Researcher: The target is a bacterial ABM domain-containing protein: MQHVLIIHEVEDYQIWKKVFDRATDIRKKAGEISYQVLKYENEPNKIVHFSVWTSITDAKAFFESPELVKIRKEAGVKAPEFIYLEELESGVL

The starting antibody Fv, numbered sequentially along each chain, is: VH: QVQLQESGPGLVKPSETLSLTCTVSGFSILLTELHWVRQAPGKGLEWLGVIFFLGQTKYNTPFTSRLTISVDTSKNQFSLKLSSVTAADTAVYYCARWNYIEGHHWGQGTLVTVSS VL: EIVLTQSPDFQSVTPKEKVTITCRASQSVFNLLHWYQQKPDQSPKLLIKHATTLVSGIPSRFSGSGSGTDFTLTINSLEAEDAATYYCQQDFTDPYTFGQGTKLEIK

The two are predicted to dock like this:
Amino acid sequence: MQHVLIIHEVEDYQIWKKVFDRATDIRKKAGEISYQVLKYENEPNKIVHFSVWTSITDAKAFFESPELVKIRKEAGVKAPEFIYLEELESGVL
Amino acid sequence: QVQLQESGPGLVKPSETLSLTCTVSGFSILLTELHWVRQAPGKGLEWLGVIFFLGQTKYNTPFTSRLTISVDTSKNQFSLKLSSVTAADTAVYYCARWNYIEGHHWGQGTLVTVSS
Amino acid sequence: EIVLTQSPDFQSVTPKEKVTITCRASQSVFNLLHWYQQKPDQSPKLLIKHATTLVSGIPSRFSGSGSGTDFTLTINSLEAEDAATYYCQQDFTDPYTFGQGTKLEIK
Repeated sequence: MQHVLIIHEVEDYQIWKKVFDRATDIRKKAGEISYQVLKYENEPNKIVHFSVWTSITDAKAFFESPELVKIRKEAGVKAPEFIYLEELESGVL
Repeated sequence: QVQLQESGPGLVKPSETLSLTCTVSGFSILLTELHWVRQAPGKGLEWLGVIFFLGQTKYNTPFTSRLTISVDTSKNQFSLKLSSVTAADTAVYYCARWNYIEGHHWGQGTLVTVSS
Repeated sequence: EIVLTQSPDFQSVTPKEKVTITCRASQSVFNLLHWYQQKPDQSPKLLIKHATTLVSGIPSRFSGSGSGTDFTLTINSLEAEDAATYYCQQDFTDPYTFGQGTKLEIK
């Protein structure tokens, strides 16, 4: 399974979440299978988007596209960090 | 500079289709939210629907069977079609762009009267 | 659908007075609540976005407060040009909805 970890500060969580939800179908069409939205314990506007993708190549093309740069500006995203990962193991305890 | 302007016929006969166009500039038409809102004479504002990110649409529930919103990127336009109109559809129709950070930008509005 | 209820529906006011208009949402909209001014034959003009943020170019006599379900628009020293209808509006969830409006007139 291939994963994308996005760490970014947002101007306002509710504004970011509205834009994030609006983008659900375009993420699905691009290859996003599932996601978690997480925040830092003590930094309420530092938001993590951790997702499972069909392809890291497709995820890079999606998140690094000029279209997504513009959409992230509308969402109030600051200094995004994109980390592309391959799963070594998963489990339930 | 963001600009929006509505255009179309001011008079539509009952049972026909109301068709309006909003011409836009100053932003990428496929990468934002573009809304139609109307206001009956002397009444409040009513949200009709939105076209957003790459042509996706959502409509207010009473209008789902009658309303179509579409975009023409080559003309920098998005459009409203409302079928089977009645006198209750007489209103000023506004197009608007929603930018969640920078705010909302509205056209000047166009009055459409439904009358025989 | 989220219902926004404004109070009062109408108010006749004297210049220089402080004016308060309230908006109550039927469920939480967090800070995704906005205030508009509309004068006759004009499109709505955004005054306050996200409950509290004054839009660039709007006079500082306008302010917004609240979050969740209870919101207030305040005009600290009314000017004659502030006679208009004021609407609250939420974009937390579809359908986007507006309050019924509050008409301010000058005495």

How does it sit?

Modeller: The structures are computed, and every change in binding reflects how a prediction model rates the interface, so nothing here is measured. Binder residues carry VH or VL, and the rest are the target's.

The Fv covers a mostly helical surface. VH E33 and VL D94 form salt bridges with R22, and VH R97 forms one with E74. VH F53 lies against V19, R22, A23 and I71, while VH Y100 and VH I101 gather around I15. VL F30 and VL L32 rest on Q14.

Researcher: VH E33 pairs with R22, while VL Y96 hydrogen-bonds to R22 and touches K18. What does VH E33I + VL Y96F do?

Modeller: It is expected to be a much weaker binder, with no reliable pose. Losing both the carboxylate and the hydroxyl probably leaves the arginine short of polar partners.

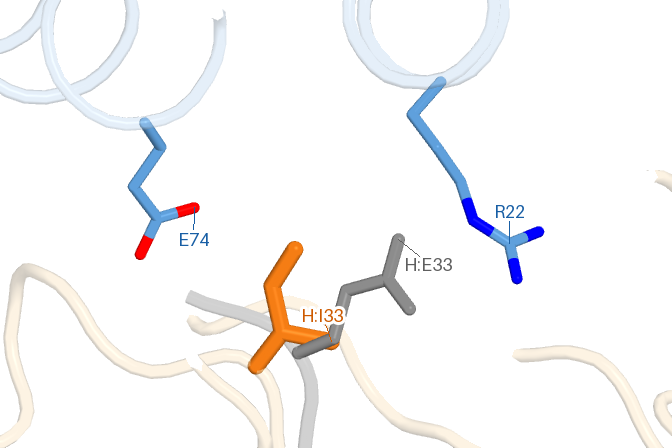
VH E33I is overlaid on the parent pose near R22 and E74, with the old side chain gray, the new one orange and target residues blue. These views use one predicted model apiece and draw its polar contacts as dashes; some don't hold up in repeat predictions, and the text doesn't count them.

Researcher: And VH T32Y + VL F30Y? The threonine grazes E74, and the phenylalanine rests on Q14.

Modeller: The prediction is about level, so the parent sequence stays. VH Y32 only brushes K70, and VL Y30 keeps the Q14 contact. Elsewhere, VH F53 reaches I26 and VL D94 pairs with K18, while VH Y100 leaves I15. Neither new tyrosine seems to add much.

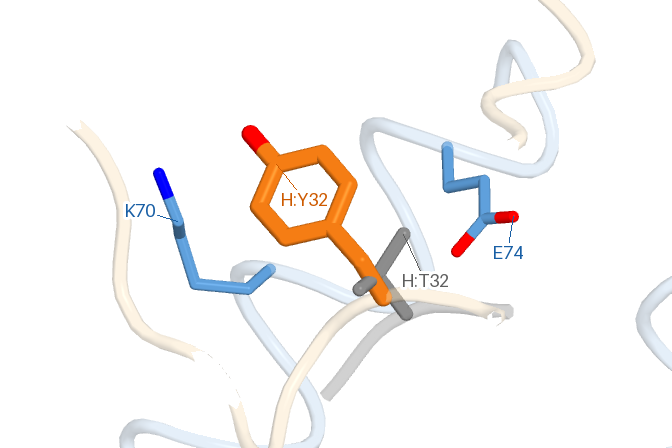
VH T32Y is shown with target K70 and E74.

Researcher: Take VH T32P + VH R97I + VL L32P + VL F92S. In that order, the old residues graze E74, pair with E74, touch Q14 and make a backbone hydrogen bond to K18.

Modeller: This design comes out far behind in the prediction and cannot be placed with confidence. Isoleucine cannot replace the salt bridge, and the prolines may distort their loops.

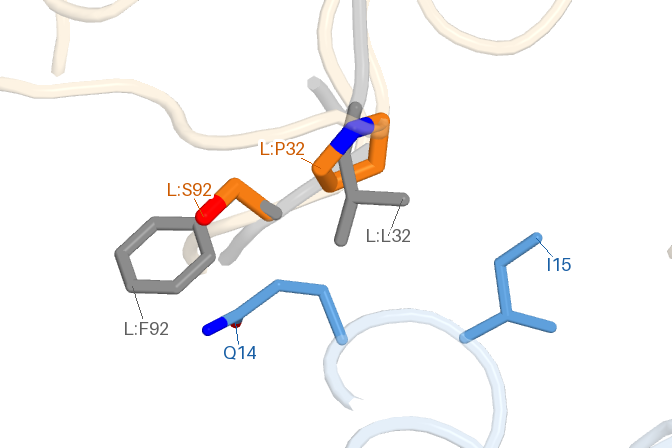
VL L32P + VL F92S is overlaid on the parent pose near target Q14 and I15.

Researcher: What about VH E33Q + VH F53Y + VL F92N + VL Y96K? VH F53 covers the patch around V19, and the others engage R22 or K18.

Modeller: By the score it is far inferior, and its pose is uncertain. Removing an acid and adding a lysine plausibly creates repulsion beside these basic target residues.

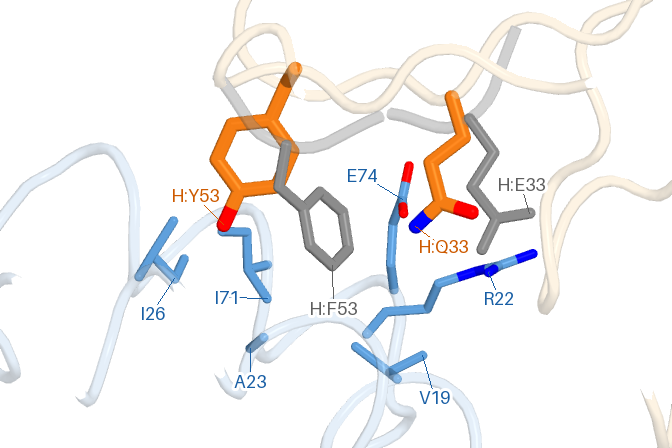
VH F53Y + VH E33Q is overlaid on the parent pose near target V19, R22, A23 and I71.

Researcher: VH S28 skims K70, and VL L32 touches Q14. How does VH S28K + VL L32V fare?

Modeller: Much weaker binding is expected, with no dependable pose. The lysine may repel K70, or the shorter valine may fit poorly against Q14.

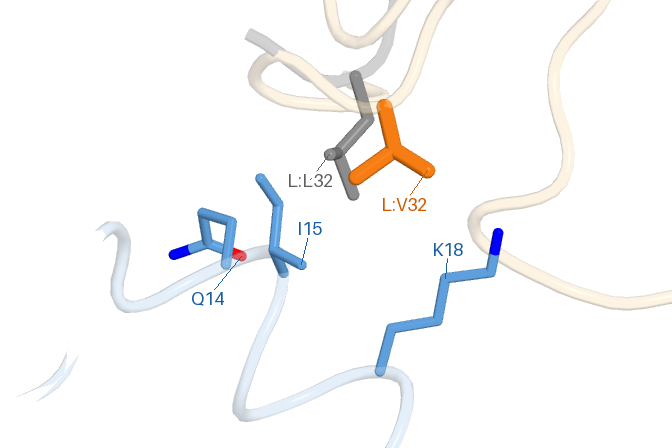
VL L32V is shown with target Q14, I15 and K18.

Researcher: And VL L32Y + VL Y96F, changing the leucine on Q14 and the tyrosine that meets K18 and R22?

Modeller: The prediction puts it far behind, without a settled placement. Phenylalanine lacks the hydroxyl for bonding to R22, and tyrosine may be too bulky for the leucine's space.

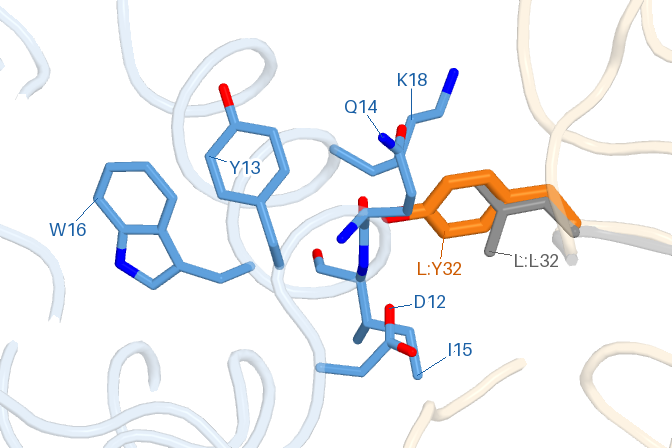
VL L32Y is overlaid on the parent pose near target Q14, I15 and K18.

Researcher: What of VL L32Y + VL H50W? Those positions lie against Q14 and I15, respectively.

Modeller: It is far inferior by the score, and no trustworthy pose emerges. Larger rings might crowd this stretch of helix, though neither mutation is tested alone.

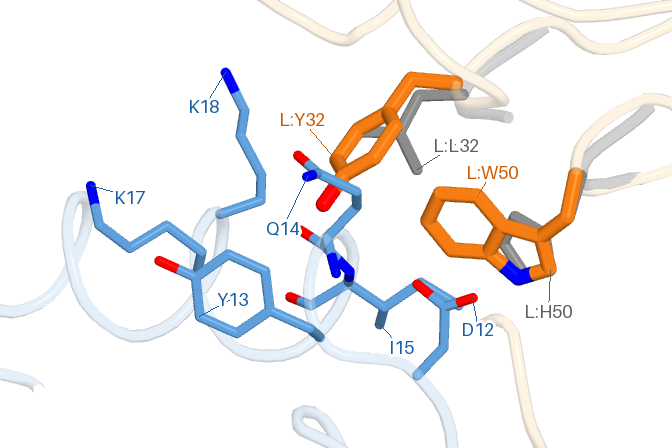
VL L32Y + VL H50W is overlaid on the parent pose near target D12, Q14 and I15.

Researcher: VH Y100 spans I15, K18 and V19, and the VL F92 backbone bonds to K18. What happens with VH Y100T + VL F92V?

Modeller: This is expected to be a much weaker binder. Its contacts are uncertain, but threonine is probably too small to cover the surface under the tyrosine ring.

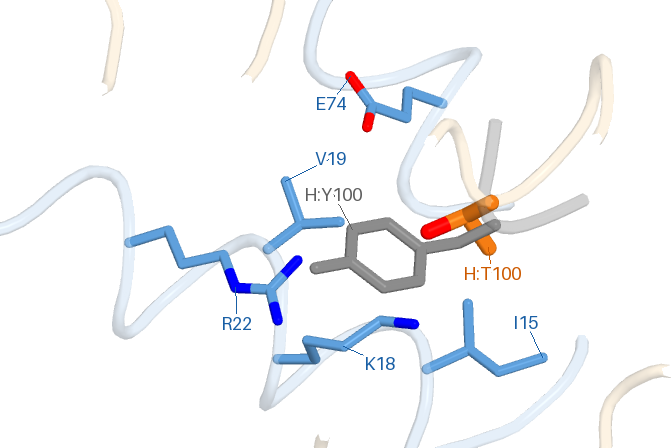
VH Y100T is shown with target I15, K18 and V19.

Researcher: Consider VH E33D + VH L54V + VH K58Y + VH N99G. The glutamate pairs with R22, while the others lightly touch I26, R22 and E74, respectively.

Modeller: It comes out ahead in the prediction and becomes the parent sequence. VH D33 keeps the salt bridge, VH V54 and VH G99 remain marginal contacts, and VH Y58 has no consistent partner. VH Y100 trades I15 for E74, and VH I101 gains a backbone-to-backbone hydrogen bond with E74. However, VH E102 now sits near that same acid, and VL F92 and VL Y96 loosen their hold on K18. Glycine may let CDR-H3 settle against E74, but no single mutation can take the credit.

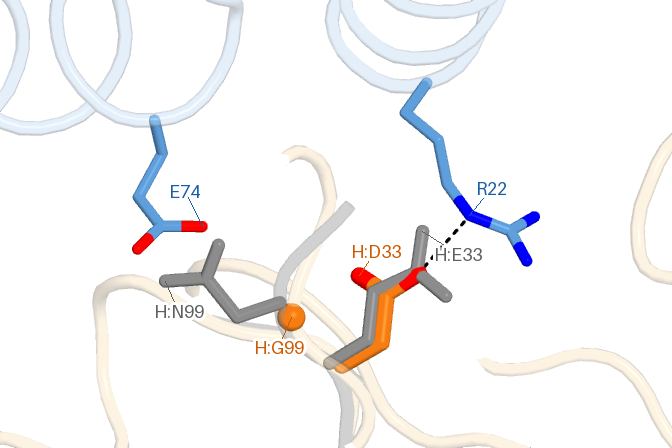
VH E33D + VH N99G is shown with target R22 and E74.

Researcher: From there, what about VH D33E + VH I101P? The aspartate pairs with R22. The isoleucine touches E11, I15 and E74 through G76, besides making that backbone bond.

Modeller: The design is far inferior by the score and has no convincing pose. Glutamate was tolerated at the start, so proline is the likelier cause: it constrains the loop and has no backbone NH to donate.

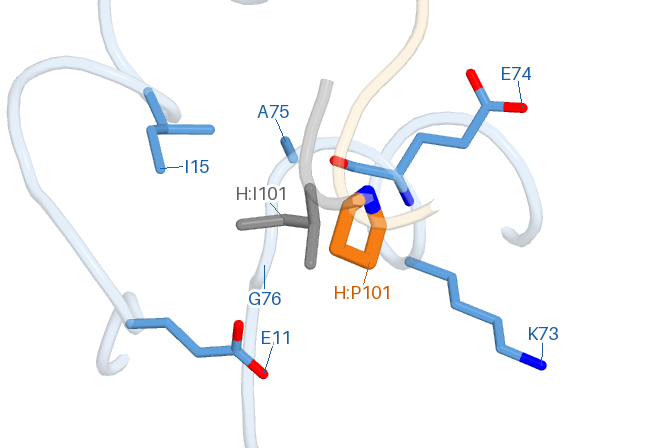
VH I101P is shown with target E11, I15, E74 and G76.

Researcher: And VH F53A + VH Y100F + VH I101M + VH E102D? VH F53 now covers R22, A23, I26 and I71. The others surround E74, with VH Y100 also on K18 and V19.

Modeller: Expect a much weaker binder, whose placement is unresolved. Cutting VH F53 back to alanine probably empties a hydrophobic contact, though the subtler mutations may contribute.

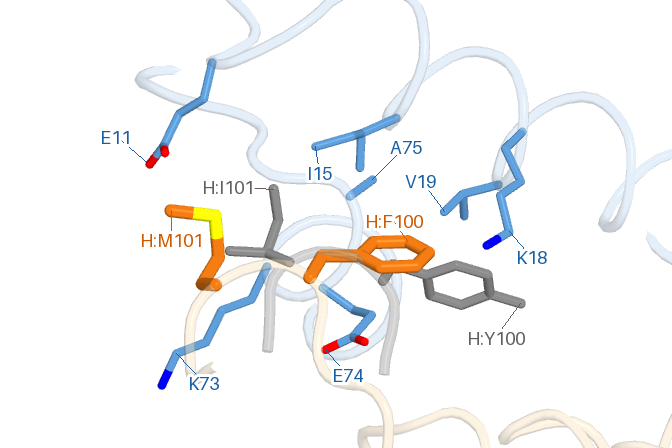
VH Y100F + VH I101M is shown with target I15, K18, V19 and E74.

Researcher: VH Q56 rests against D25, and VH E102 lies near E74. What does VH Q56E + VH E102S give?

Modeller: It is superior by the score and is carried forward as the parent sequence. VH S102 hydrogen-bonds to E74 through both side chain and backbone, while VH E56 puts an acid beside D25. Replacing repulsion with bonding at E74 plausibly outweighs that new mismatch, although the mutations are not separated.

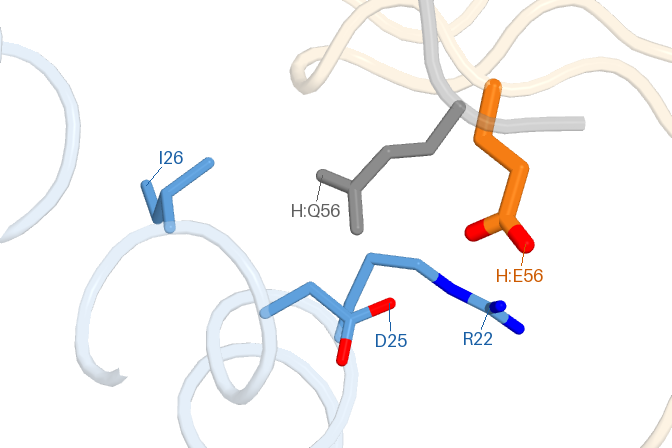
VH Q56E is shown with target R22, D25 and I26.

Researcher: How about VH F53H + VH Y100H + VL F30L + VL D91E? Both VH rings touch V19, VL F30 meets Q14, and VL D91 holds K18 by a salt bridge and a backbone bond.

Modeller: It falls far behind in the prediction, with no clear pose. The smaller, more polar histidines may suit the V19 patch poorly, and the longer acid may misalign with K18.

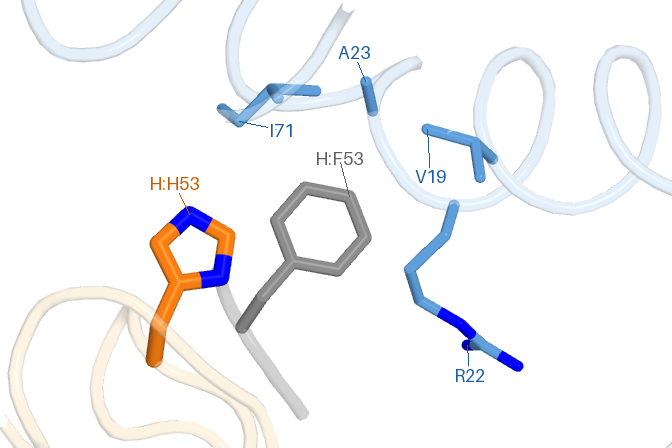
VH F53H is overlaid on the parent pose near target V19, R22, A23 and I71.

Researcher: Take VH Y100L + VL D91W + VL D94Y + VL Y96L. VH Y100 covers K18, V19 and E74, the aspartates pair with K18 and R22, and VL Y96 grazes K18.

Modeller: Predicted binding is much weaker, and the Fv sits differently. VH L100 touches I71 and keeps a backbone bond to E74. The new VL residues gather on P66, with VL W91 also engaging E67 and K70. Losing the aspartates probably releases VL from the basic patch.

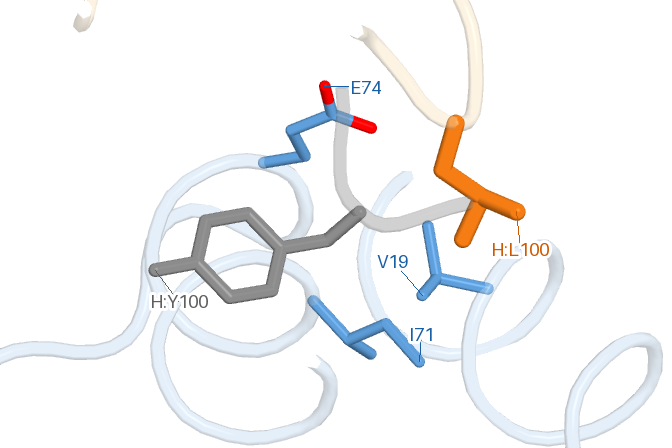
VH Y100L is shown near target V19, I71 and E74, with the parent overlaid on this design's pose.

Researcher: VH V54 now lies against R22 and I26, and VL F92 has no stable contact. What about VH V54F + VL F92K?

Modeller: That is inferior by the score. VH F54 touches the same residues, VL K92 skims K18, and VL Y96 gains a hydrogen bond to R22. Repulsion between the lysines is possible, but the contacts do not clearly explain the drop.

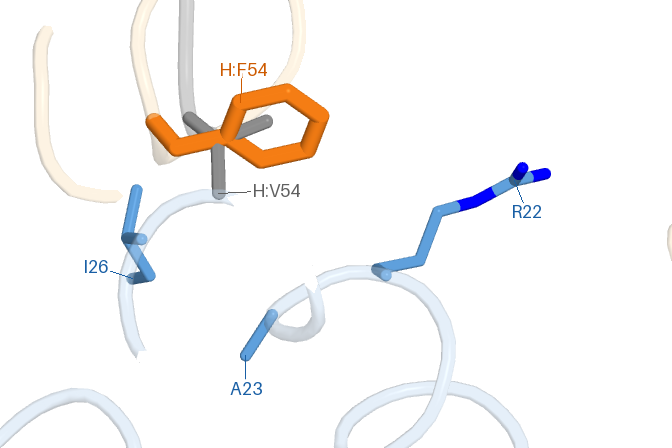
VH V54F is shown with target R22, A23 and I26.

Researcher: And VH F52A + VH V54F + VH Y100Q + VL F30Y? VH F52 and VH V54 lean on R22, VH Y100 spans K18, V19 and E74, and VL F30 meets Q14.

Modeller: It comes out far behind in the prediction. VH A52 still touches R22, VH F54 lies on I26 and I71, VH Q100 shifts its packing to I15, and VL Y30 stays on Q14. Contacts appear elsewhere with R22 and K18, but E74 loses its VH R97 salt bridge and backbone bonds from VH I101 and VH S102. That disruption probably outweighs the gains.

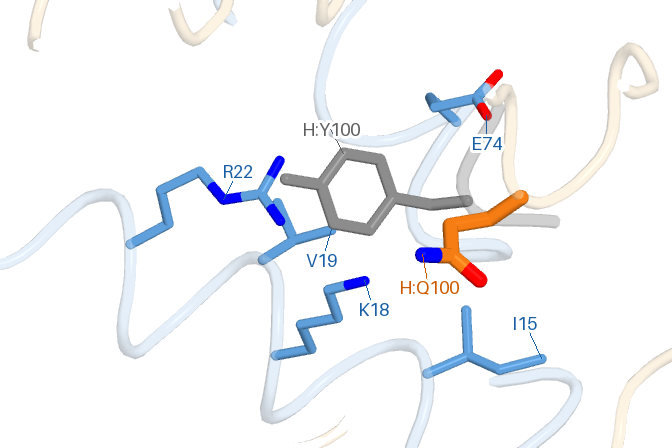
VH Y100Q is shown with target I15, K18, V19 and E74.

Researcher: Which design is best overall?

Modeller: The one carrying VH E33D + VH L54V + VH Q56E + VH K58Y + VH N99G + VH E102S. It is expected to be a much stronger binder than the start, and its modelled interface is confident. Its sequence is: VH: QVQLQESGPGLVKPSETLSLTCTVSGFSILLTDLHWVRQAPGKGLEWLGVIFFVGETYYNTPFTSRLTISVDTSKNQFSLKLSSVTAADTAVYYCARWGYISGHHWGQGTLVTVSS VL: EIVLTQSPDFQSVTPKEKVTITCRASQSVFNLLHWYQQKPDQSPKLLIKHATTLVSGIPSRFSGSGSGTDFTLTINSLEAEDAATYYCQQDFTDPYTFGQGTKLEIK

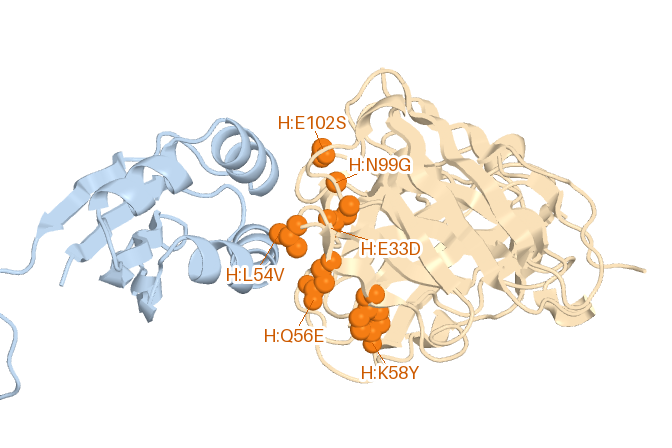
The whole final complex shows the target pale blue, the binder pale orange and side chains changed from the start as orange spheres.

Researcher: What does this target want from a binder?

Modeller: The predictions favor aromatic rings at VH F53 and VH Y100 over the V19 patch, with hydrophobic VH I101 against I15. They favor acids at VL D91 and VL D94 facing K18 and R22. Around E74, they prefer basic VH R97, small polar VH S102 and a CDR-H3 backbone free to hydrogen-bond.

Because the mutations come in groups, the cautions are inferences: avoid prolines in the contact loops, shrinking the central rings, replacing VL L32, or stripping polar partners from K18 and R22.